Antibody Fv designs against bacterial ribosomal protein bS18

The antibody covers a largely polar, aspartate-rich surface near the N-terminus of bacterial small ribosomal subunit protein bS18, made up of two helical stretches and the loop between them.

Target sequence: MSSNILTQNDIQFVDYKDVDLLRQFMNPHGRIVSRKKTGLTAKQQRGVEAAIKRARFMGLLPYIQK

Starting Fv: VH: EVQLLESGGRLVQPGGSLTLSCAASGFTFSNFAMSWLRQAPGKGLEWVSGINGGDGSTYYAASVKGRFTISRDNSKNTLYLQMNSLTADDTAVYYCAKDRLTQSRYRGLYYWGQGTLVTVSS VL: DIQMTQSPSTLSASVGDRVNITCRASQSIGDYLAWYQQKPGKAPKFLMYKTDILRTGVPSRFSGSGSGTEFTLTISSLQPDDFATYYCQHGTKNTATFGQGTKVEIK

Predicted complex (target, then binder):
């Protein structure tokens, strides 16, 4: 039974516009953190990664930071 | 499932003090920002205080700043509100609420307890 | 110091009606506006975040719109479960401010 930020908020779908949630899955350099650190399932991780990439394309999140 | 249970509400004299507690379960307590809110009888909602996960930074509404202190004990999964110098304006049902984020940027209060009643009257 | 004002304060409606609730901010708040539902004797229930992002499990008849200073919560076809008081809320890391509430009653 996975216990992670998504399950602890009953979030089944991660909206790319929800940038404050997406930032929870990014390190200080703007990189997406590994599943080991987040506890996400593979499906959840893919969804979060897709949402972050889409948010970057839409200008809602920055790309990699120094 | 996420559960929040407030306790400690009672009748207090003006000028008195009271500590409220909120027992949390069903989530990794230390990872989430938490808030206290209140609602006076027949009135709307008022945010009172917040405390972040990670760094534990605290924040207060102007109406309670200097009189109330928010704190958390992550080892006990418990949120606290110490209330001093109480007046009739502090009479309300007090709610404990969980943010969906570690640091509450816009106070997204995803889960709430059932509330505990504080009455300030002589 | 941002004030949130809701209108109307009370709204009478029938099942099936389209309902609009307005929230106005005293200063621009971008799109960072949340909506809550509260029934008598119960704690508020979080409905949506960032103007129009619904919480999982909230029926699709609920929607949000607006930006800047004026925001609207819409219920496209009112159901019996929707008679309640609705609050808008704006917050920053330092503060949160609720509107005074809009009560939706049976006509």
């Amino acid at each position: 039974m996975s216990s992670n930020i998504l399950t602890q908020n009953d979030i089944q779908f991660v909206d790319y516009k929800d940038v404050d949630l997406l930032r929870q899955f990014m390190n200080p350099h703007g990189r997406i953190v590994s599943r080991k650190k987040t506890g996400l399932t593979a499906k959840q991780q893919r969804g979060v990664e897709a949402a972050i990439k889409r948010a970057r394309f839409m200008g809602l999140l920055p790309y990699i930071q120094k | 499932e996420v559960q929040l249970l407030e306790s400690g509400g009672r009748l207090v004299q003006p000028g008195g003090s009271l500590t409220l507690s909120c027992a949390a379960s069903g989530f990794t307590f230390s990872n989430f920002a938490m808030s206290w809110l209140r609602q006076a009888p027949g009135k709307g909602l008022e945010w009172v205080s917040g405390i972040n996960g990670g760094d534990g930074s605290t924040y207060y509404a102007a109406s309670v700043k200097g009189r109330f202190t928010i704190s958390r004990d992550n080892s006990k999964n418990t949120l606290y509100l110490q209330m001093n110098s109480l007046t009739a304006d502090d009479t309300a049902v007090y709610y404990c609420a969980k943010d969906r984020l570690t640091q509450s940027r816009y106070r997204g209060l995803y889960y709430w307890g059932q509330g505990t009643l504080v009455t300030v009257s002589s | 110091d941002i004030q949130m004002t809701q209108s109307p304060s009370t709204l009478s409606a029938s099942v099936g009606d389209r309902v609009n609730i307005t929230c106005r901010a005293s200063q621009s708040i971008g799109d960072y506006l949340a909506w809550y539902q509260q029934k008598p004797g119960k704690a508020p229930k979080f409905l949506m975040y960032k103007t129009d992002i619904l919480r999982t499990g909230v029926p699709s008849r609920f929607s949000g719109s607006g930006s800047g200073t004026e925001f609207t919560l819409t219920i496209s076809s009112l159901q019996p479960d929707d008679f309640a008081t609705y609050y808008c809320q704006h917050g920053t890391k330092n503060t949160a401010t609720f509107g005074q509430g809009t009560k939706v009653e049976i006509k």

Numbering is sequential along each chain. Antibody residues are marked heavy or light, and the rest belong to the target. The first helical stretch presents I5, Q8 and N9, the loop runs from D10 to D18, and the second helical stretch presents V19, D20, L21 and Q24.

All structures and outcomes here come from computed predictions, with nothing measured. Each design is made from and compared with the parent sequence, meaning the best one so far.

The model says Y to L at heavy position 110 weakens the interface with the target. In the parent sequence this CDR-H3 tyrosine rests against target N9. The variant cannot be placed reliably, so its contacts are unknown, but a branched leucine may cover the asparagine less well than a flat ring does. The tyrosine stays.

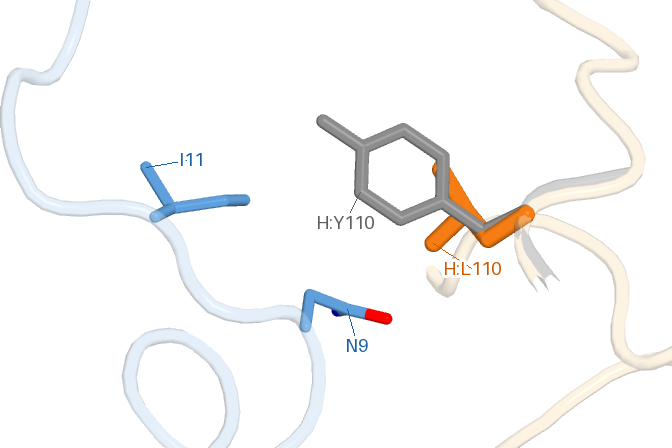
Y (gray) to L (orange) at heavy position 110, overlaid on the parent's pose, with target N9 and I11 in blue. Here and below, any dashes link polar atoms that lie close in one sampled model; the text counts only contacts that most of the models share.

Benchmarked against the parent sequence, the design with T to G at heavy position 102 ranks lower for predicted binding. This CDR-H3 threonine hydrogen bonds to target Q24 through both backbone and side chain. With glycine the model finds no dependable binding arrangement, perhaps because the loop becomes too flexible. The change is dropped.

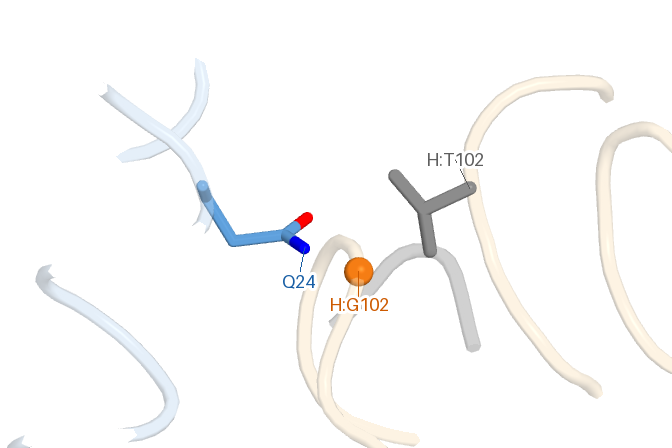
T to G at heavy position 102, overlaid on the parent's pose beside target Q24.

With K to L at heavy position 98, the antibody is predicted to rank far below the parent sequence as a binder. The lysine, at the base of CDR-H3, donates a hydrogen bond to target N9. A leucine side chain cannot do this, which may be why the modelled complex becomes uncertain. The lysine is kept.

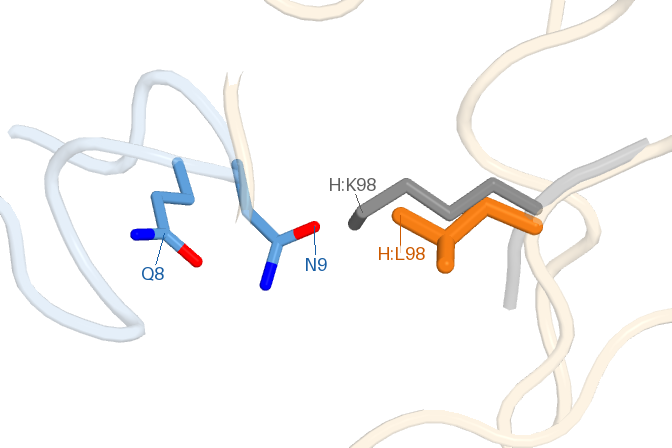
K to L at heavy position 98, overlaid on the parent's pose with target Q8 and N9.

What R to L at heavy position 105 and Y to K at heavy position 110 together do to predicted binding is reduce it sharply. In the parent's CDR-H3, heavy R105 forms a salt bridge with target D20, though it also lies near the like-charged R23, and heavy Y110 leans on N9. The variant has no trustworthy placement. Losing the bridge, the ring or both could be responsible, and neither change is kept.

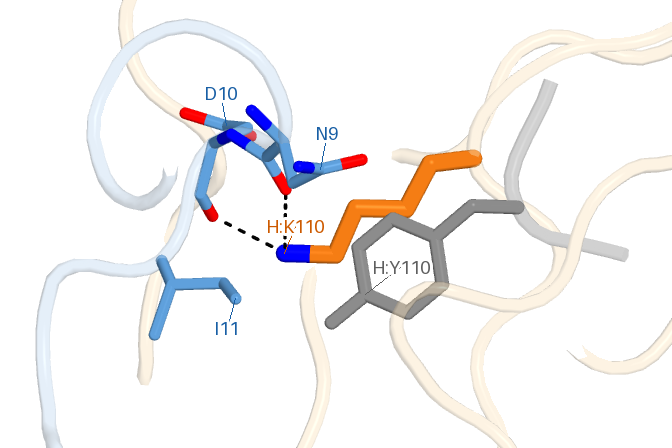
Y to K at heavy position 110, with target N9, D10 and I11.

The model's output for Y to F at heavy position 106 is improved binding to the target. This CDR-H3 tyrosine lies against target D20, whereas phenylalanine, lacking the hydroxyl, makes no consistent target contact. Elsewhere, heavy Y111 gains a hydrogen bond to the backbone of N9. The local contacts do not explain the gain, though the loop may settle differently. This design becomes the parent sequence.

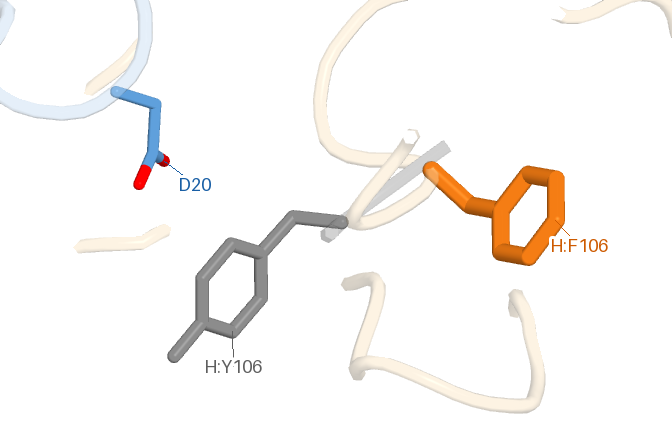
Y to F at heavy position 106, with target D20.

According to the model, Y to F at heavy position 110 strengthens the interface. In the current parent the tyrosine only grazes target N9, while phenylalanine sits against both N9 and I11. Removing the hydroxyl plausibly lets the ring approach the nonpolar isoleucine. Since leucine fares worse than tyrosine here, ring shape seems to matter as well as hydrophobicity. The change is carried forward.

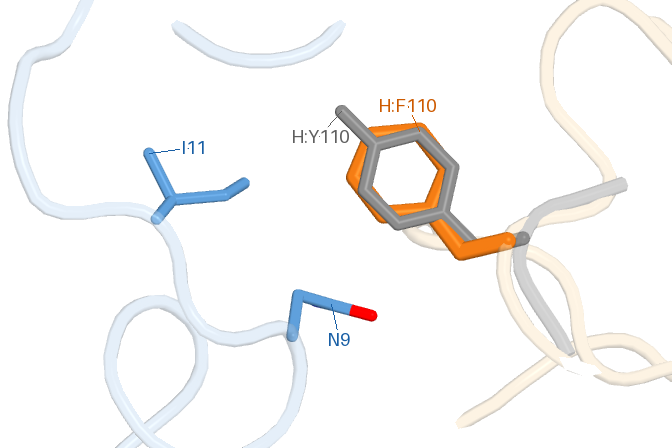
Y to F at heavy position 110, with target N9 and I11.

Set against the parent sequence, the design with I to R at light position 53 ranks far lower for predicted binding. This CDR-L2 isoleucine nestles against target D15, K17 and D18. Arginine might seem to suit the aspartates, yet the model cannot settle on a complex. Its length, or its charge so close to K17, may spoil the fit. The isoleucine stays.

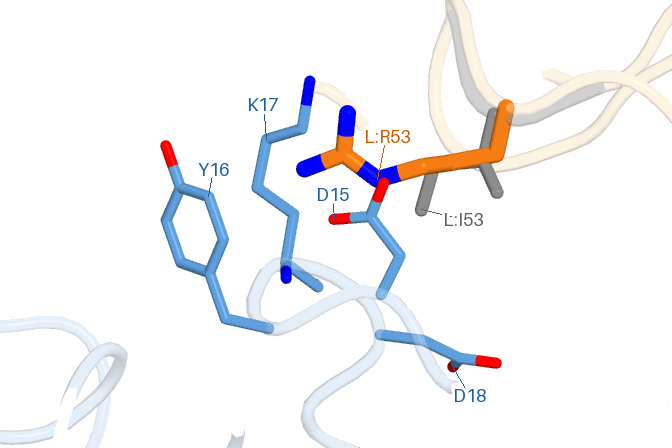
I to R at light position 53, overlaid on the parent's pose with target D15, Y16, K17 and D18.

With K to Y at heavy position 98, the antibody is expected to bind far less well than the parent sequence. The lysine now hydrogen bonds to the backbone of target Q8 as well as to N9, and the variant's position on the target is unresolved. Tyrosine can donate a hydrogen bond, but its rigid, neutral ring probably cannot stand in for a flexible, charged amine. The change is discarded.

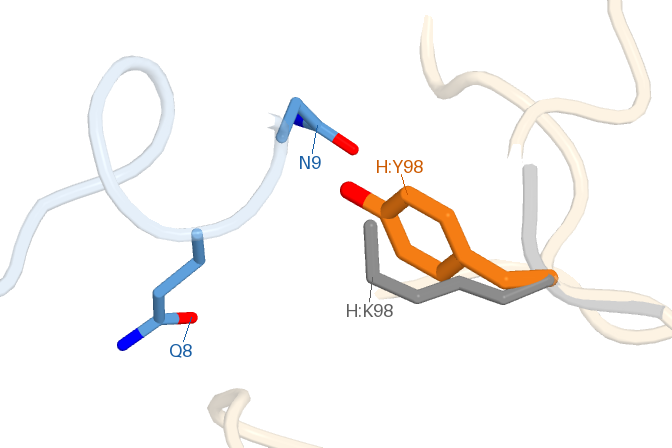
K to Y at heavy position 98, overlaid on the parent's pose with target Q8 and N9.

The computed effect of F to M at both heavy positions 32 and 110 is a large reduction in binding. Heavy F32, in CDR-H1, covers target I5 and Q8, whereas methionine there only brushes N9. At heavy 110, methionine keeps N9 but loses I11. Heavy T102 gains a hydrogen bond to Q24, which does not make up the difference. Lost aromatic packing is a likely cause, though the two changes cannot be separated. Both phenylalanines remain.

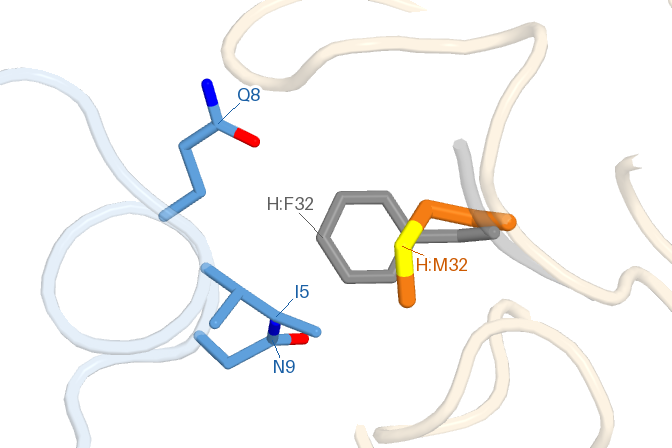
F to M at heavy position 32, with target I5, Q8 and N9.

For L to S at heavy position 101, the model returns severely impaired binding. This CDR-H3 leucine fits against target D20, L21 and Q24 on the second helical stretch. Small, polar serine would probably leave that surface uncovered, and no reliable complex emerges. The leucine is retained.

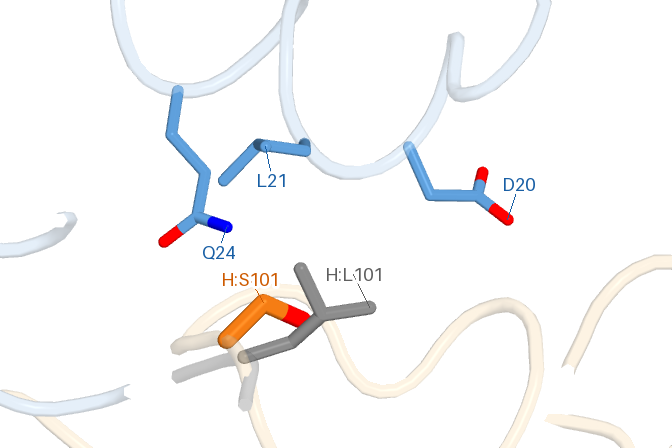
L to S at heavy position 101, with target D20, L21 and Q24.

The model says Y to F at heavy position 111, together with T to N at light position 56, strengthens the interface. Heavy 111, in CDR-H3, stays against target N9 but gives up its hydrogen bond to that residue's backbone. In CDR-L2, threonine bonds to the backbone of target D10, while asparagine bonds to the D10 side chain, lies against it and keeps the contact with Q12.

Elsewhere, heavy R107 loses a salt bridge with D20, and heavy F110 loses touch with N9. Closer engagement of D10 may outweigh these losses, but neither change can be credited alone. Both enter the parent sequence.

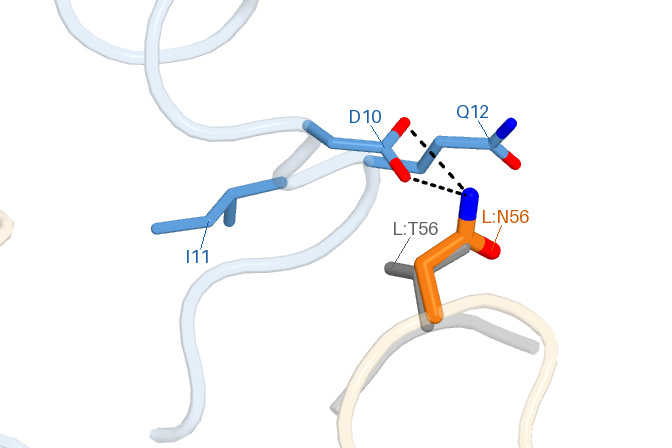
T to N at light position 56, with target D10, I11 and Q12.

Benchmarked against this new parent sequence, K to L at heavy position 98 again ranks far lower for predicted binding. Leucine cannot supply the lysine's hydrogen bonds to target N9 and the Q8 backbone, and the docking is once more uncertain. The gains elsewhere apparently do not make the lysine dispensable, so it stays.

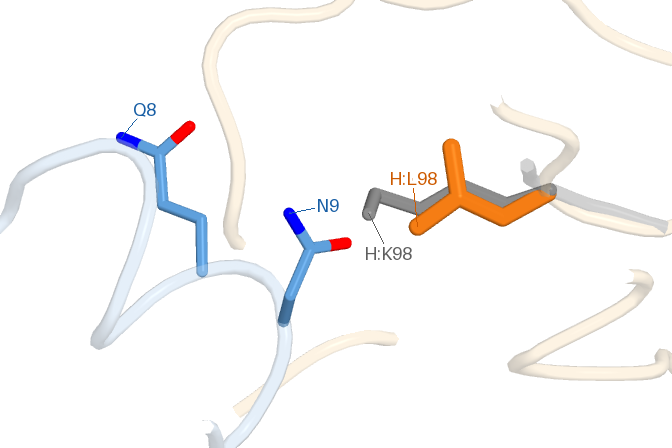
K to L at heavy position 98, overlaid on the current parent's pose with target Q8 and N9.

With I to A at light position 53, the antibody falls far below the parent sequence in modelled binding. Isoleucine contacts target D15 and K17, while alanine holds no lasting contact. Hydrogen bonds from light Y49 to D18 and light N56 to D10 also disappear, as does the packing of heavy R100 against N9. The isoleucine's bulk seems to help seat the wider interface, and it is kept.

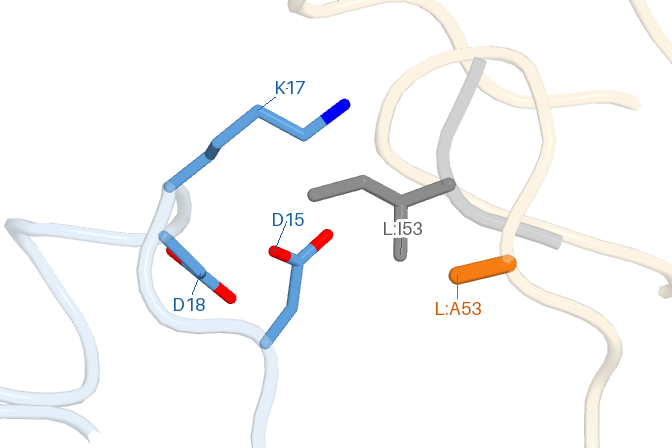
I to A at light position 53, with target D15, K17 and D18.

What T to N at heavy position 102 does to predicted binding is essentially nothing. In this parent the threonine bonds to target Q24 only through its backbone, and asparagine has no persistent target contact. That bond therefore looks dispensable, which fits the idea that glycine's earlier cost comes from flexibility. The parent sequence is unchanged.

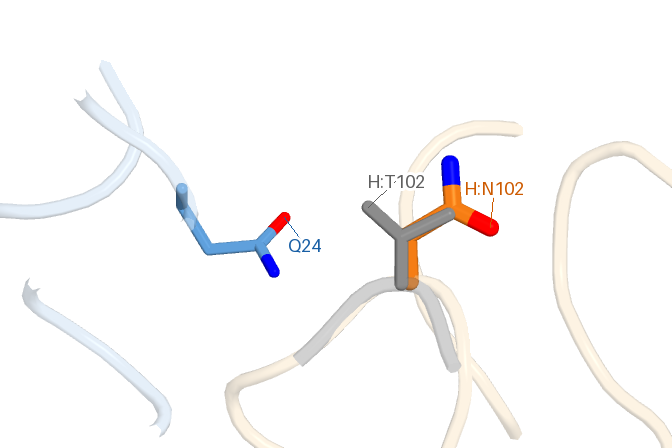
T to N at heavy position 102, with target Q24.

The model's output for D to T at light position 52 is practically unaltered binding. The salt bridge from this CDR-L2 aspartate to target K17 becomes a hydrogen bond from threonine, and heavy R107 regains its salt bridge with D20. A neutral polar partner may be enough for K17, or the two shifts may offset each other. The aspartate stays.

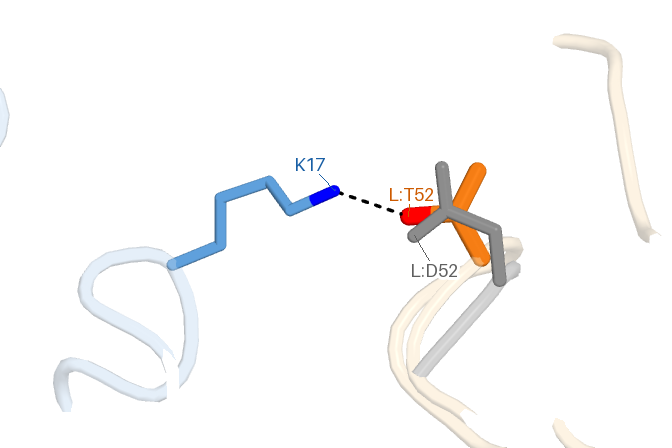
D to T at light position 52, with target K17.

The model says L to K at heavy position 101, combined with Y to F at light position 32, greatly weakens the interface. Heavy L101 covers target D20, L21 and Q24, while light Y32, in CDR-L1, only skims V19 and D20. The variant cannot be docked with any certainty. Placing a charge against L21 is a plausible cause despite the nearby D20, but the light change is never tested alone. Neither is adopted.

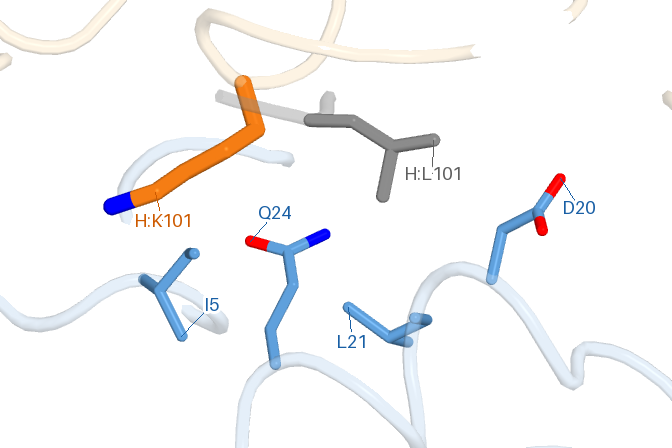
L to K at heavy position 101, with target I5, D20, L21 and Q24.

The best design overall carries Y to F at heavy positions 106, 110 and 111, and T to N at light position 56. Its predicted binding is far better than that of the starting Fv, with moderate confidence in the modelled interface.

Final Fv: VH: EVQLLESGGRLVQPGGSLTLSCAASGFTFSNFAMSWLRQAPGKGLEWVSGINGGDGSTYYAASVKGRFTISRDNSKNTLYLQMNSLTADDTAVYYCAKDRLTQSRFRGLFFWGQGTLVTVSS VL: DIQMTQSPSTLSASVGDRVNITCRASQSIGDYLAWYQQKPGKAPKFLMYKTDILRNGVPSRFSGSGSGTEFTLTISSLQPDDFATYYCQHGTKNTATFGQGTKVEIK

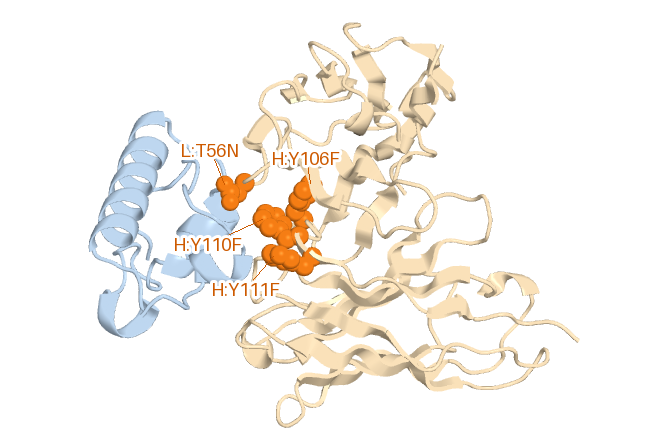
The whole final complex, with the target pale blue, the antibody pale orange and the side chains that differ from the start as orange spheres.

Against this target, the predictions favor lysine at heavy 98 to hydrogen bond with Q8 and N9, leucine at heavy 101 to cover D20, L21 and Q24, and isoleucine at light 53 to fill the space by D15 and K17. They prefer phenylalanine to tyrosine at heavy 110, where it reaches I11, and at heavy 106, where the benefit appears indirect. Phenylalanine at heavy 32 and 111 and asparagine at light 56 are supported only by paired changes. Heavy 102 tolerates asparagine, and light 52 tolerates threonine.

The predictions argue against replacing the amine at heavy 98, shrinking heavy 101 or light 53, removing the ring at heavy 110, or putting glycine at heavy 102. Although the site is rich in aspartate, every design that introduces lysine or arginine, alone or with another change, ranks far lower. The modelled surface favors close-fitting nonpolar side chains set among well-placed hydrogen bonds.